Interviewer: An isoleucine sits in a target loop just past two aspartates, a greasy side chain beside a patch of negative charge. It belongs to a WG repeat-containing protein from Paenimyroides viscosum, and our binder is a 69-residue helical minibinder.

The target sequence is MILLFSVLMFYSCVCNNEEVGIQMVDIDNKEYLKNTSEKVTFIDQDGNTFIADFEAVNYYTQKDDIGPESCEYITYEYGKRKFIISKYQGEFNIDYSNFYLSIHNYVASNYLFLKESTIGKIDVLTEDTEVAGFSFNNVIVFENRDKKDIWDIEKMIYSKENGVEFILFRNGNWYKRN

The starting binder is DAEAERRQYEFYLKAKRLFNYMRENGLDYSELIEEYKEEGEKVFDDGDDDSGVKEDFIELIEELRKERN

The predicted pose of the binder on its target:
């Protein structure tokens, strides 16, 4: 009786989940993902134009365990902004420590990251740069870590004011905000 | 493999979020380092690195261990 009861209590014992932190996206960093849907004209290296579609950012929270066997969790805020640019579709993702995107078509799938990742303000990563003969000021640069295929995206130029400014492909092709 | 690539990226980004939070708040992450190292061995099983972030994850773990020592 007592031994069986002890075994049942032992098997019925579950962790009490405890929130040990809340991590919201920095309010200034939220300015990098617009809360409006947009249609944006782009032009490619051959002079062809097309419309890109950007959804409004969607923010949500999710509880993540701090470890595989932990009863403790942190509540994180996440922001996602989906898009379609020509034959590519994907999403921007932002959280407490990360701002990155996934972008893919039937042939290629790429993840692009900022050169440096900091906990602080994304603005500290802004730079002036030139790509394919175009000058960009006060922009951040997403880069592809996977450099296996010439059809992959090499980098994306991104401004706070406009979002996607330029996409360079490894084969030298490009898309530019018009 | 696209699913493996996504899983590897998400694991690495989760580790970054957690350990950046804990460092910023002066929390003790010594045991979590080892738990994440063990889980990373499963996520990046048999040397597969579909995402390209395996070395970044290893560097994160090594940096965290150095800071605790």
């Amino acid at each position: 009786m007592i031994l069986l009861f002890s075994v049942l209590m032992f098997y019925s014992c579950v962790c009490n989940n405890e929130e040990v932190g809340i991590q919201m996206v920095d309010i200034d960093n939220k300015e990098y993902l617009k809360n409006t849907s947009e249609k944006v004209t782009f032009i490619d290296q051959d002079g062809n134009t097309f419309i890109a579609d950007f959804e409004a950012v969607n923010y949500y929270t999710q509880k993540d365990d701090i470890g595989p066997e932990s009863c403790e969790y942190i509540t994180y805020e996440y922001g996602k902004r989906k898009f379609i640019i020509s034959k590519y579709q994907g999403e921007f993702n932002i959280d407490y420590s990360n701002f990155y995107l996934s972008i893919h078509n039937y042939v290629a799938s790429n993840y692009l990251f900022l050169k440096e990742s900091t906990i602080g303000k994304i603005d500290v990563l802004t730079e002036d740069t030139e790509v394919a003969g175009f000058s960009f000021n006060n922009v951040i640069v997403f880069e592809n870590r996977d450099k296996k295929d010439i059809w992959d995206i090499e980098k994306m130029i991104y401004s706070k004011e406009n979002g996607v400014e330029f996409i360079l492909f490894r084969n030298g092709n490009w898309y530019k905000r018009n | 493999d696209a699913e493996a690539e996504r899983r590897q990226y998400e694991f690495y980004l989760k580790a970054k979020r957690l350990f950046n939070y804990m460092r910023e708040n002066g929390l003790d992450y010594s045991e979590l380092i080892e738990e994440y190292k063990e889980e990373g061995e499963k996520v990046f099983d048999d040397g597969d690195d579909d995402s390209g972030v395996k070395e970044d994850f290893i560097e994160l773990i090594e940096e965290l261990r150095k800071e605790r020592n």

Designer: That residue is the target's Ile66, and the site also includes several tyrosines on strands. All structures and outcomes here are computed, not measured, with binding changes reflecting how a model rates each variant's interface. Each round is compared with the parent sequence, the best design so far.

Interviewer: Is the target predicted to be bound less tightly after R6Q+K14H+D56G?

Designer: Yes, far less tightly, with no reliable pose. In the parent, binder Lys14 hydrogen-bonds to the backbone of target Asp65, binder Asp56 forms a salt bridge with target Arg145, and binder Arg6 grazes target Tyr111. Losing those polar links could matter, but the replacements can't be judged separately.

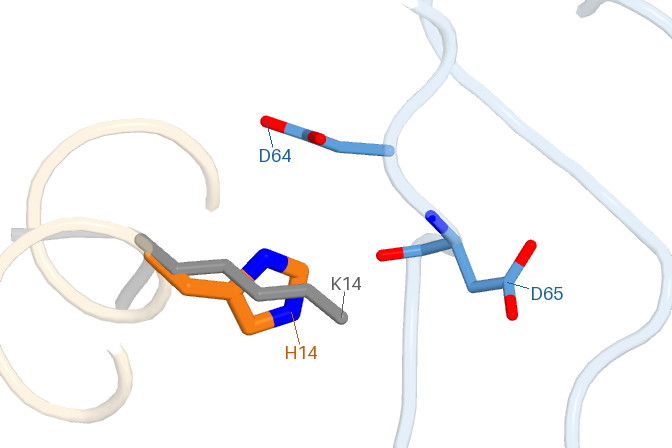
K14H near target Asp64 and Asp65, with the old side chain gray, the new one orange and target residues blue. Throughout, dashed lines are the polar contacts of just the one model drawn; some don't hold up in repeat predictions, and the text doesn't count them.

Interviewer: Is R17Y something I'd regret ordering?

Designer: Probably; predicted binding gets much worse. Arg17, on the binder's first helix, forms salt bridges with target Asp64 and Asp95, lies against target Tyr76 and Tyr78, and hydrogen-bonds to the latter. Tyrosine lacks the positive charge, which likely explains why no convincing complex emerges.

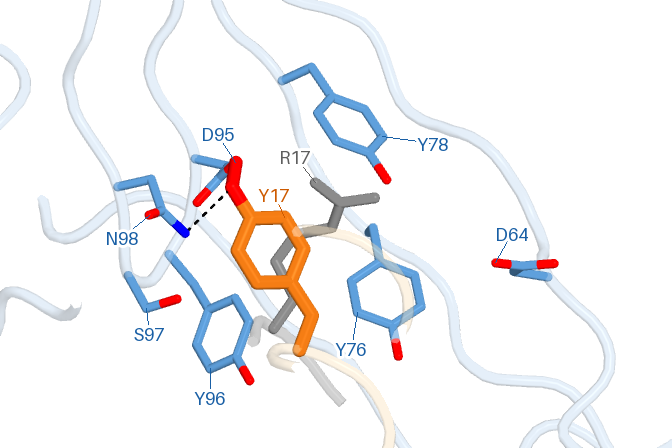
R17Y among target Asp64, Tyr76, Tyr78 and Asp95.

Interviewer: Pick the word for predicted binding with N20S+Y21L+E24L: stronger or weaker?

Designer: Neither; about equal. The binder gives up hydrogen bonds to the target's Ser97, Tyr96 and Val20 backbone. In exchange, its Ser20 and Leu24 meet target Ile119, and its Leu21 rests against target Gln23, Ile74 and Tyr96. New packing seems to offset the lost bonds, and the parent stays.

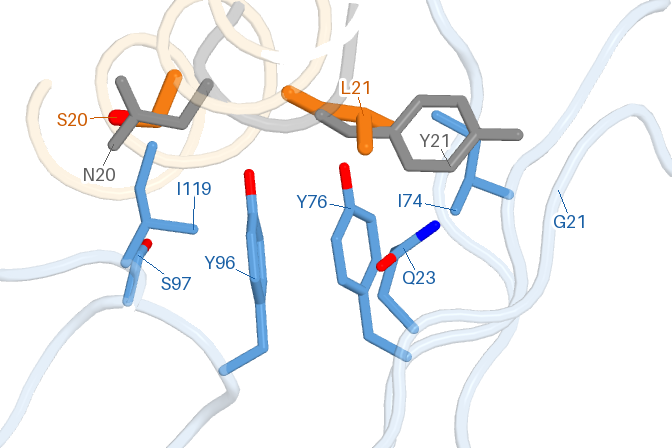
Y21L and N20S near target Gln23, Ile74, Tyr96, Ser97 and Ile119.

Interviewer: Does the L13Y variant bind more tightly or more loosely in the model?

Designer: Neither; it is predicted to bind about as well. Binder Leu13 touches target Asn98 and Tyr100, and tyrosine keeps those while reaching target Phe113. The ring apparently fits without adding much, so leucine stays.

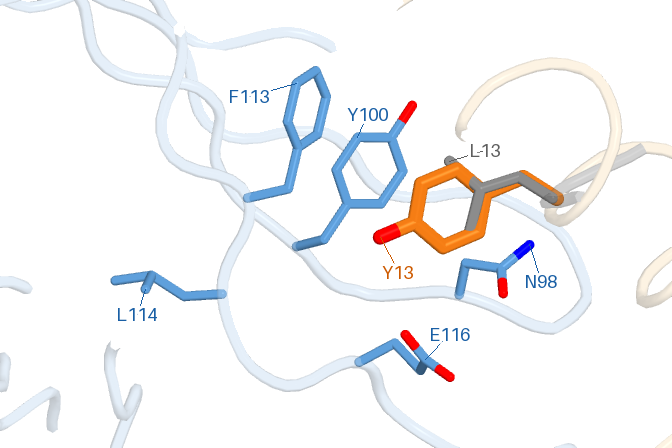
L13Y beside target Asn98, Tyr100 and Phe113.

Interviewer: What's the verdict on D50R?

Designer: Neutral, with predicted binding unchanged. This binder loop position only brushes the target, at Asp146 before and Lys148 after. It is probably too peripheral for the charge reversal to count.

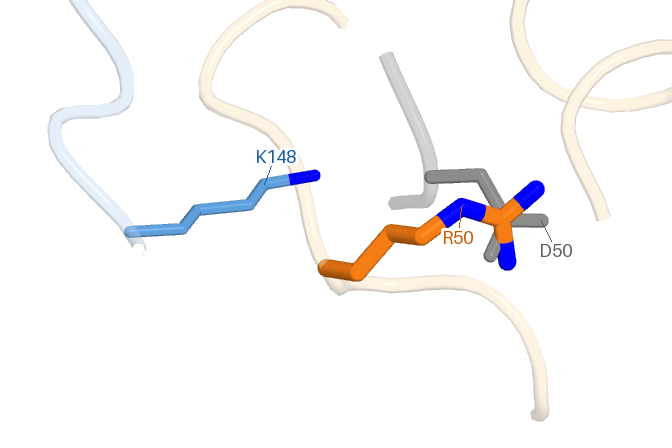
D50R near target Lys148, with the old binder laid onto the new pose.

Interviewer: Will Y9V+R17M+Y36P loosen the modelled hold on the target?

Designer: Yes, greatly, and the pose becomes uncertain. Binder Tyr9 had lain against target Tyr111 and Phe113, and binder Tyr36 had hydrogen-bonded to the backbone of target Ile66. Proline may disturb the binder's second helix, while methionine cannot make Arg17's salt bridges. That last loss echoes R17Y, though it isn't isolated here.

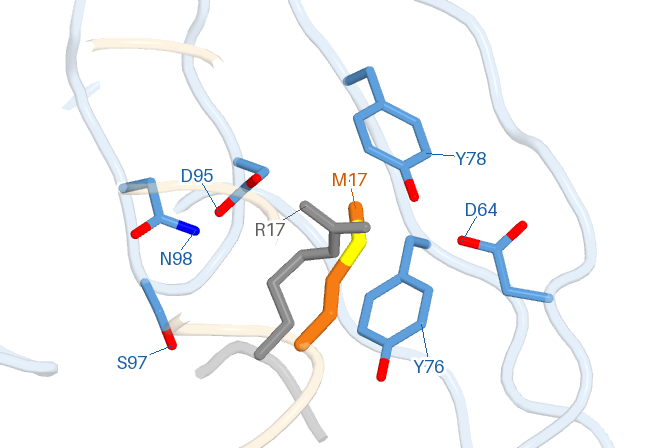
R17M near target Asp64, Tyr78 and Asp95, with the variant laid onto the earlier design's pose.

Interviewer: Would I regret ordering L18V?

Designer: No, it improves predicted binding and becomes the parent sequence. Valine touches target Ile66 just as leucine does, but binder Lys14 gains a salt bridge with target Asp64, and binder Leu13 reaches target Phe113. The shorter side chain may let the helix settle more closely.

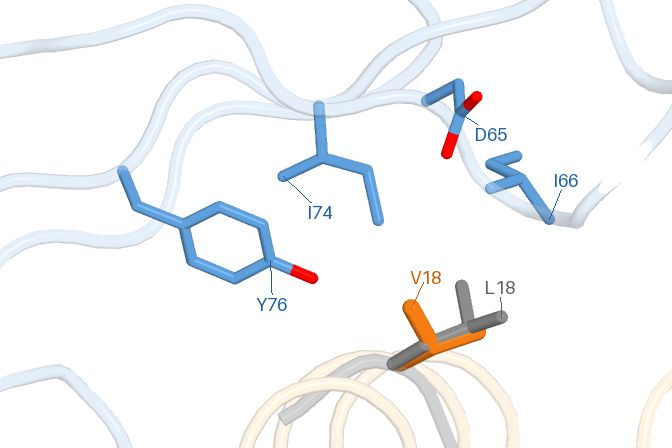
L18V beside target Asp65, Ile66, Ile74 and Tyr76.

Interviewer: Stronger or weaker, as computed, with E5L+Y9A+V53I?

Designer: Stronger, and all three carry forward into the parent. Binder Glu5 sat near the like-charged target Asp146, whereas Leu5 lies against target Tyr111. Binder Ala9 still touches Tyr111 but leaves target Phe113, which Ile53 on the binder's third helix now meets. Less repulsion and better hydrophobic fit are plausible reasons, but no replacement can claim the credit alone.

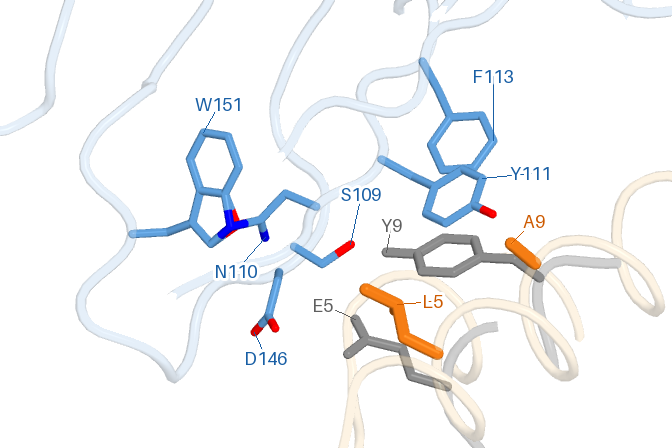
E5L and Y9A near target Tyr111, Phe113 and Asp146.

Interviewer: Is A9F expected to bind more tightly or more loosely than this new parent?

Designer: Much more loosely. Phenylalanine extends alanine's contact with target Tyr111 to Tyr100 and Phe113. However, binder Leu13 and Ile53 both lose Phe113, and Leu13 loses its backbone hydrogen bond to target Asn98. The ring seems to crowd out its neighbours.

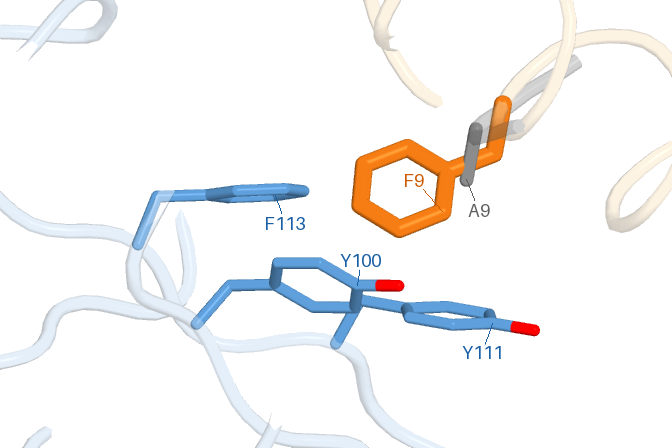
A9F against target Tyr100, Tyr111 and Phe113.

Interviewer: And the verdict on N20G?

Designer: Unfavourable, with weaker predicted binding. Binder Asn20 nestles against target Tyr96, Ser97 and Thr118, hydrogen-bonding to Ser97. Glycine hardly reaches them, and its flexibility may also destabilize the helix.

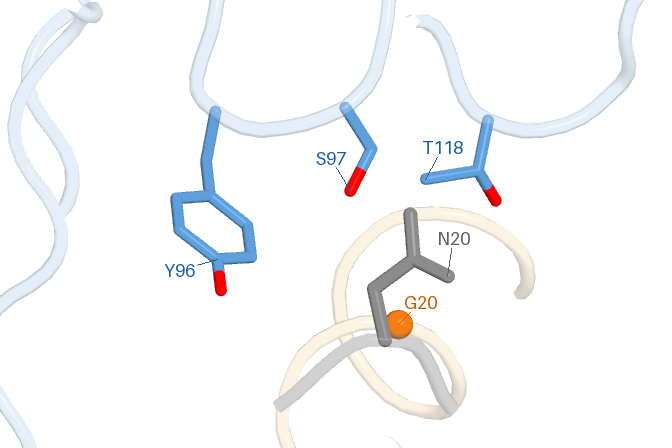
N20G near target Tyr96, Ser97 and Thr118.

Interviewer: Is the target held less tightly after V18I+L32T+I53L?

Designer: Yes, less tightly in the prediction. Binder Ile18 spreads beyond target Ile66 to Asp64 and Ile74, while binder Leu53 keeps target Phe113 and position 32 stays marginal. The binder loses Lys14's bridge to target Asp64 and Leu13's hold on Phe113, the gains that came with valine. Bulk at 18 is a suspect, though not a proven one.

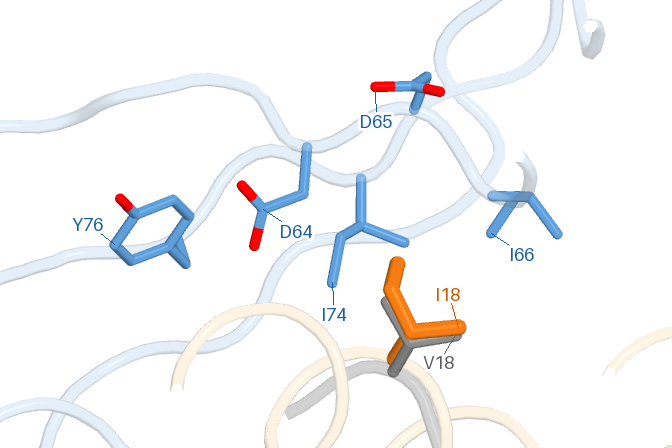
V18I beside target Asp64, Ile66 and Ile74.

Interviewer: Is L5M+L13Y+K16M an order I'd regret?

Designer: Probably; predicted binding falls sharply, with no trustworthy pose. Binder Lys16 had hydrogen-bonded to target Asn98 and the backbone of Ser117, which methionine's side chain cannot do, and binder Leu5 had covered target Tyr111. L13Y was tolerated earlier, but in a different parent, so all three remain suspects.

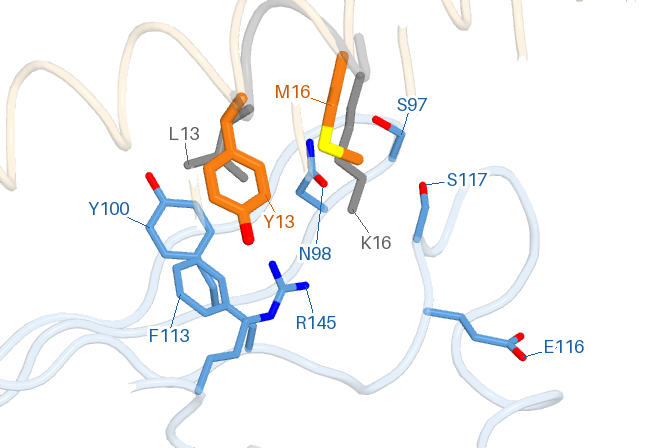
L13Y and K16M near target Asn98, Tyr100, Phe113 and Ser117.

Interviewer: Which word fits K14Q+D49I+D50E, stronger or weaker?

Designer: Weaker, the model predicts. Binder Lys14 pairs with target Asp64 and Asp65, whereas neutral glutamine manages only a hydrogen bond to the Asp65 backbone. Binder Arg17 loses its bridge to Asp64 too. The two loop positions have little or no target contact, so the missing positive charge is the likeliest cause.

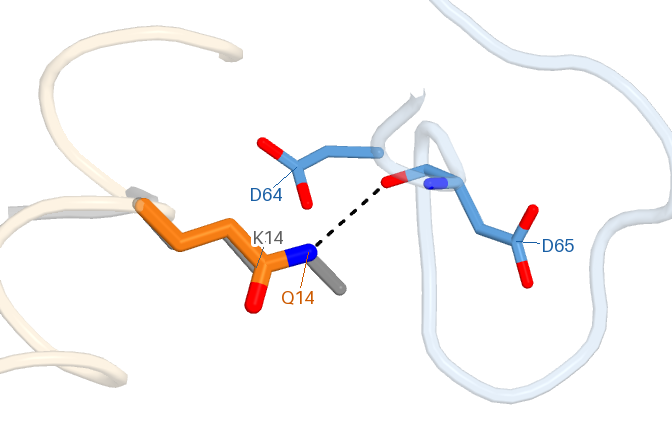
K14Q beside target Asp64 and Asp65.

Interviewer: Does R6Q+V18L+N25K bind more tightly or more loosely than the parent?

Designer: More loosely, as modelled. Binder positions 6 and 25 still only skim the target, and Leu18 still meets target Ile66. Binder Tyr21 loses its packing against target Val20, and binder Glu39 slips off target Pro68. This fits the earlier preference for valine, although the other replacements may contribute.

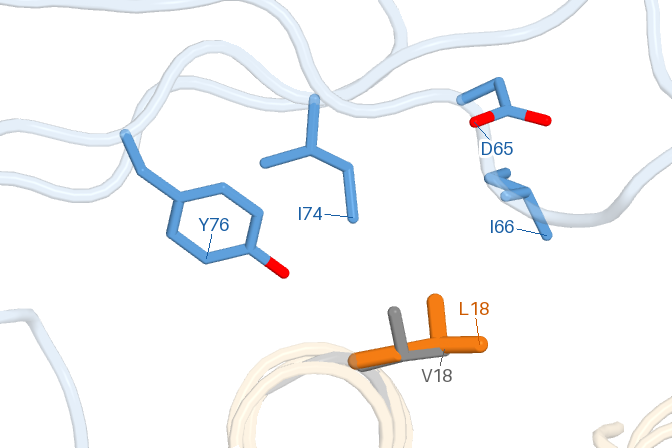
V18L near target Asp65, Ile66, Ile74 and Tyr76.

Interviewer: What's the verdict on Y36W?

Designer: Very unfavourable, with much weaker predicted binding. Tryptophan keeps tyrosine's hydrogen bond to the target's Ile66 backbone and its packing on Ile66 and Gly67, and it adds Pro68. But binder Lys14 loses its bridge to target Asp64, and binder Tyr21 leaves target Val20. The larger ring may nudge the binder out of position.

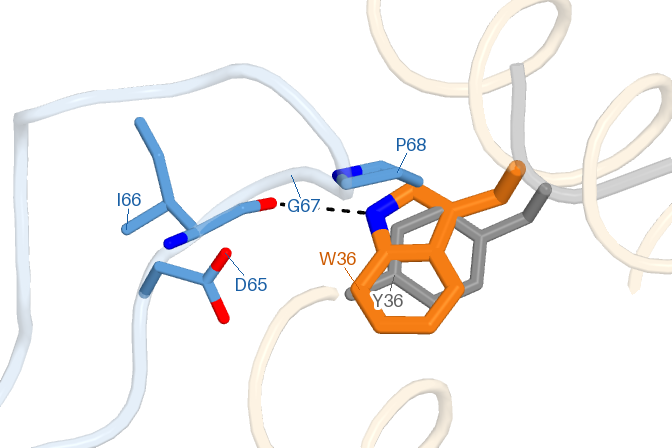
Y36W against target Ile66, Gly67 and Pro68.

Interviewer: Will binding be less tight with Y36W+S51P+D56S?

Designer: Yes, it is predicted to be less tight, though the drop is smaller than with Y36W alone. The same contacts with target Asp64 and Val20 go, and binder Ser56 reduces the salt bridge with target Arg145 to a hydrogen bond. Binder Pro51 just grazes target Lys148. Binder Tyr12 newly reaches target Phe113 and Arg145, perhaps compensating in part.

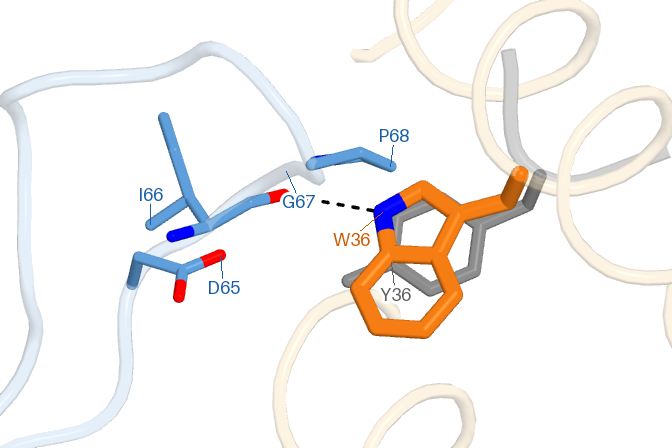
Y36W near target Asp65, Ile66, Gly67 and Pro68.

Interviewer: Would I regret A9E?

Designer: Probably, since predicted binding gets far worse. Where alanine touches only target Tyr111, glutamate puts a charge among Tyr100, Tyr111 and Phe113. As with phenylalanine, binder Ile53 loses Phe113 and binder Leu13 loses its backbone bond to target Asn98. That shared pattern suggests size is a problem, whatever the charge adds.

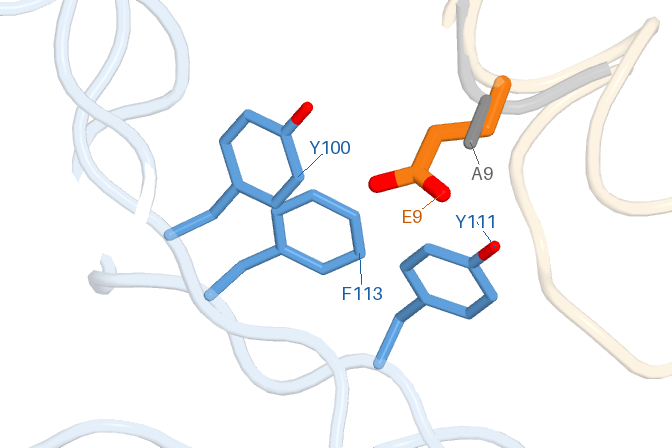
A9E among target Tyr100, Tyr111 and Phe113.

Interviewer: Stronger or weaker with L32M?

Designer: Much weaker in the prediction, with no dependable pose. Binder Leu32 only brushes target Ile66 and Gly67, so the contacts don't explain this. It might help support the binder's own fold.

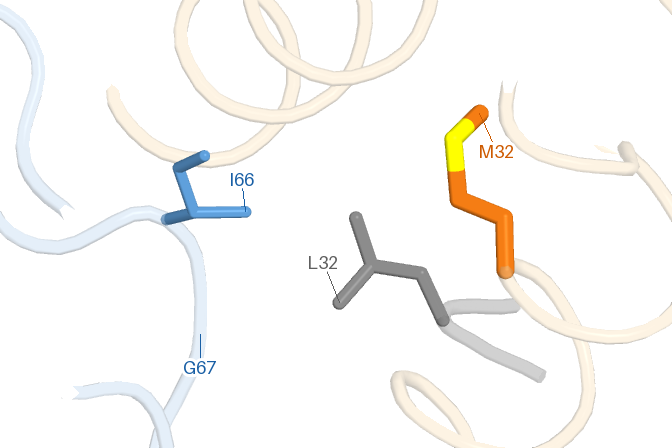
L32M near target Ile66 and Gly67, with the variant laid onto the earlier design's pose.

Interviewer: Which design comes out best overall?

Designer: The one carrying E5L+Y9A+L18V+V53I, which has a confidently modelled interface and is predicted to bind far better than the start.

Its sequence is DAEALRRQAEFYLKAKRVFNYMRENGLDYSELIEEYKEEGEKVFDDGDDDSGIKEDFIELIEELRKERN

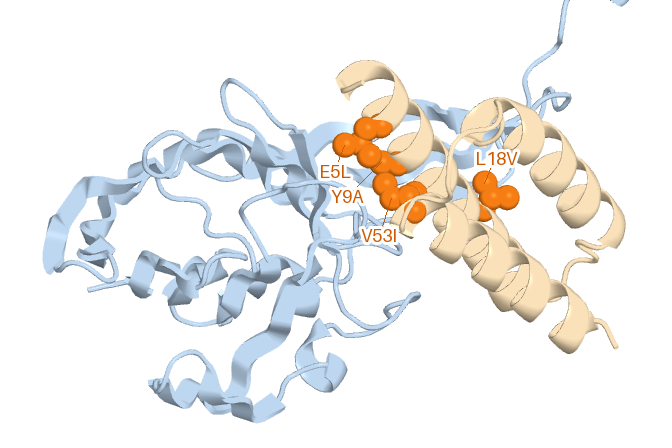
The whole final complex, with the target pale blue, the binder pale orange and side chains that differ from the start as orange spheres.

Interviewer: So what does this target want from a binder?

Designer: The predictions favor positive charge facing its aspartates, with binder Arg17 between Asp64 and Asp95, and binder Lys14 beside Asp64 and Asp65. Around target Ile66, they favor a compact valine at binder position 18 and tyrosine at 36. Over the target's aromatic patch of Tyr100, Tyr111 and Phe113, they favor a small binder Ala9 surrounded by Leu5, Leu13 and Ile53. Binder Lys16, Asn20 and Asp56 supply polar links, while positions 20, 21 and 24 tolerated a joint swap toward packing.

They argue against removing those positive charges, putting glycine at binder position 20 or methionine at 32, and enlarging 9, 18 or 36. At those last three positions, bigger side chains often touch more of the target while their neighbours lose contacts that seem to matter more.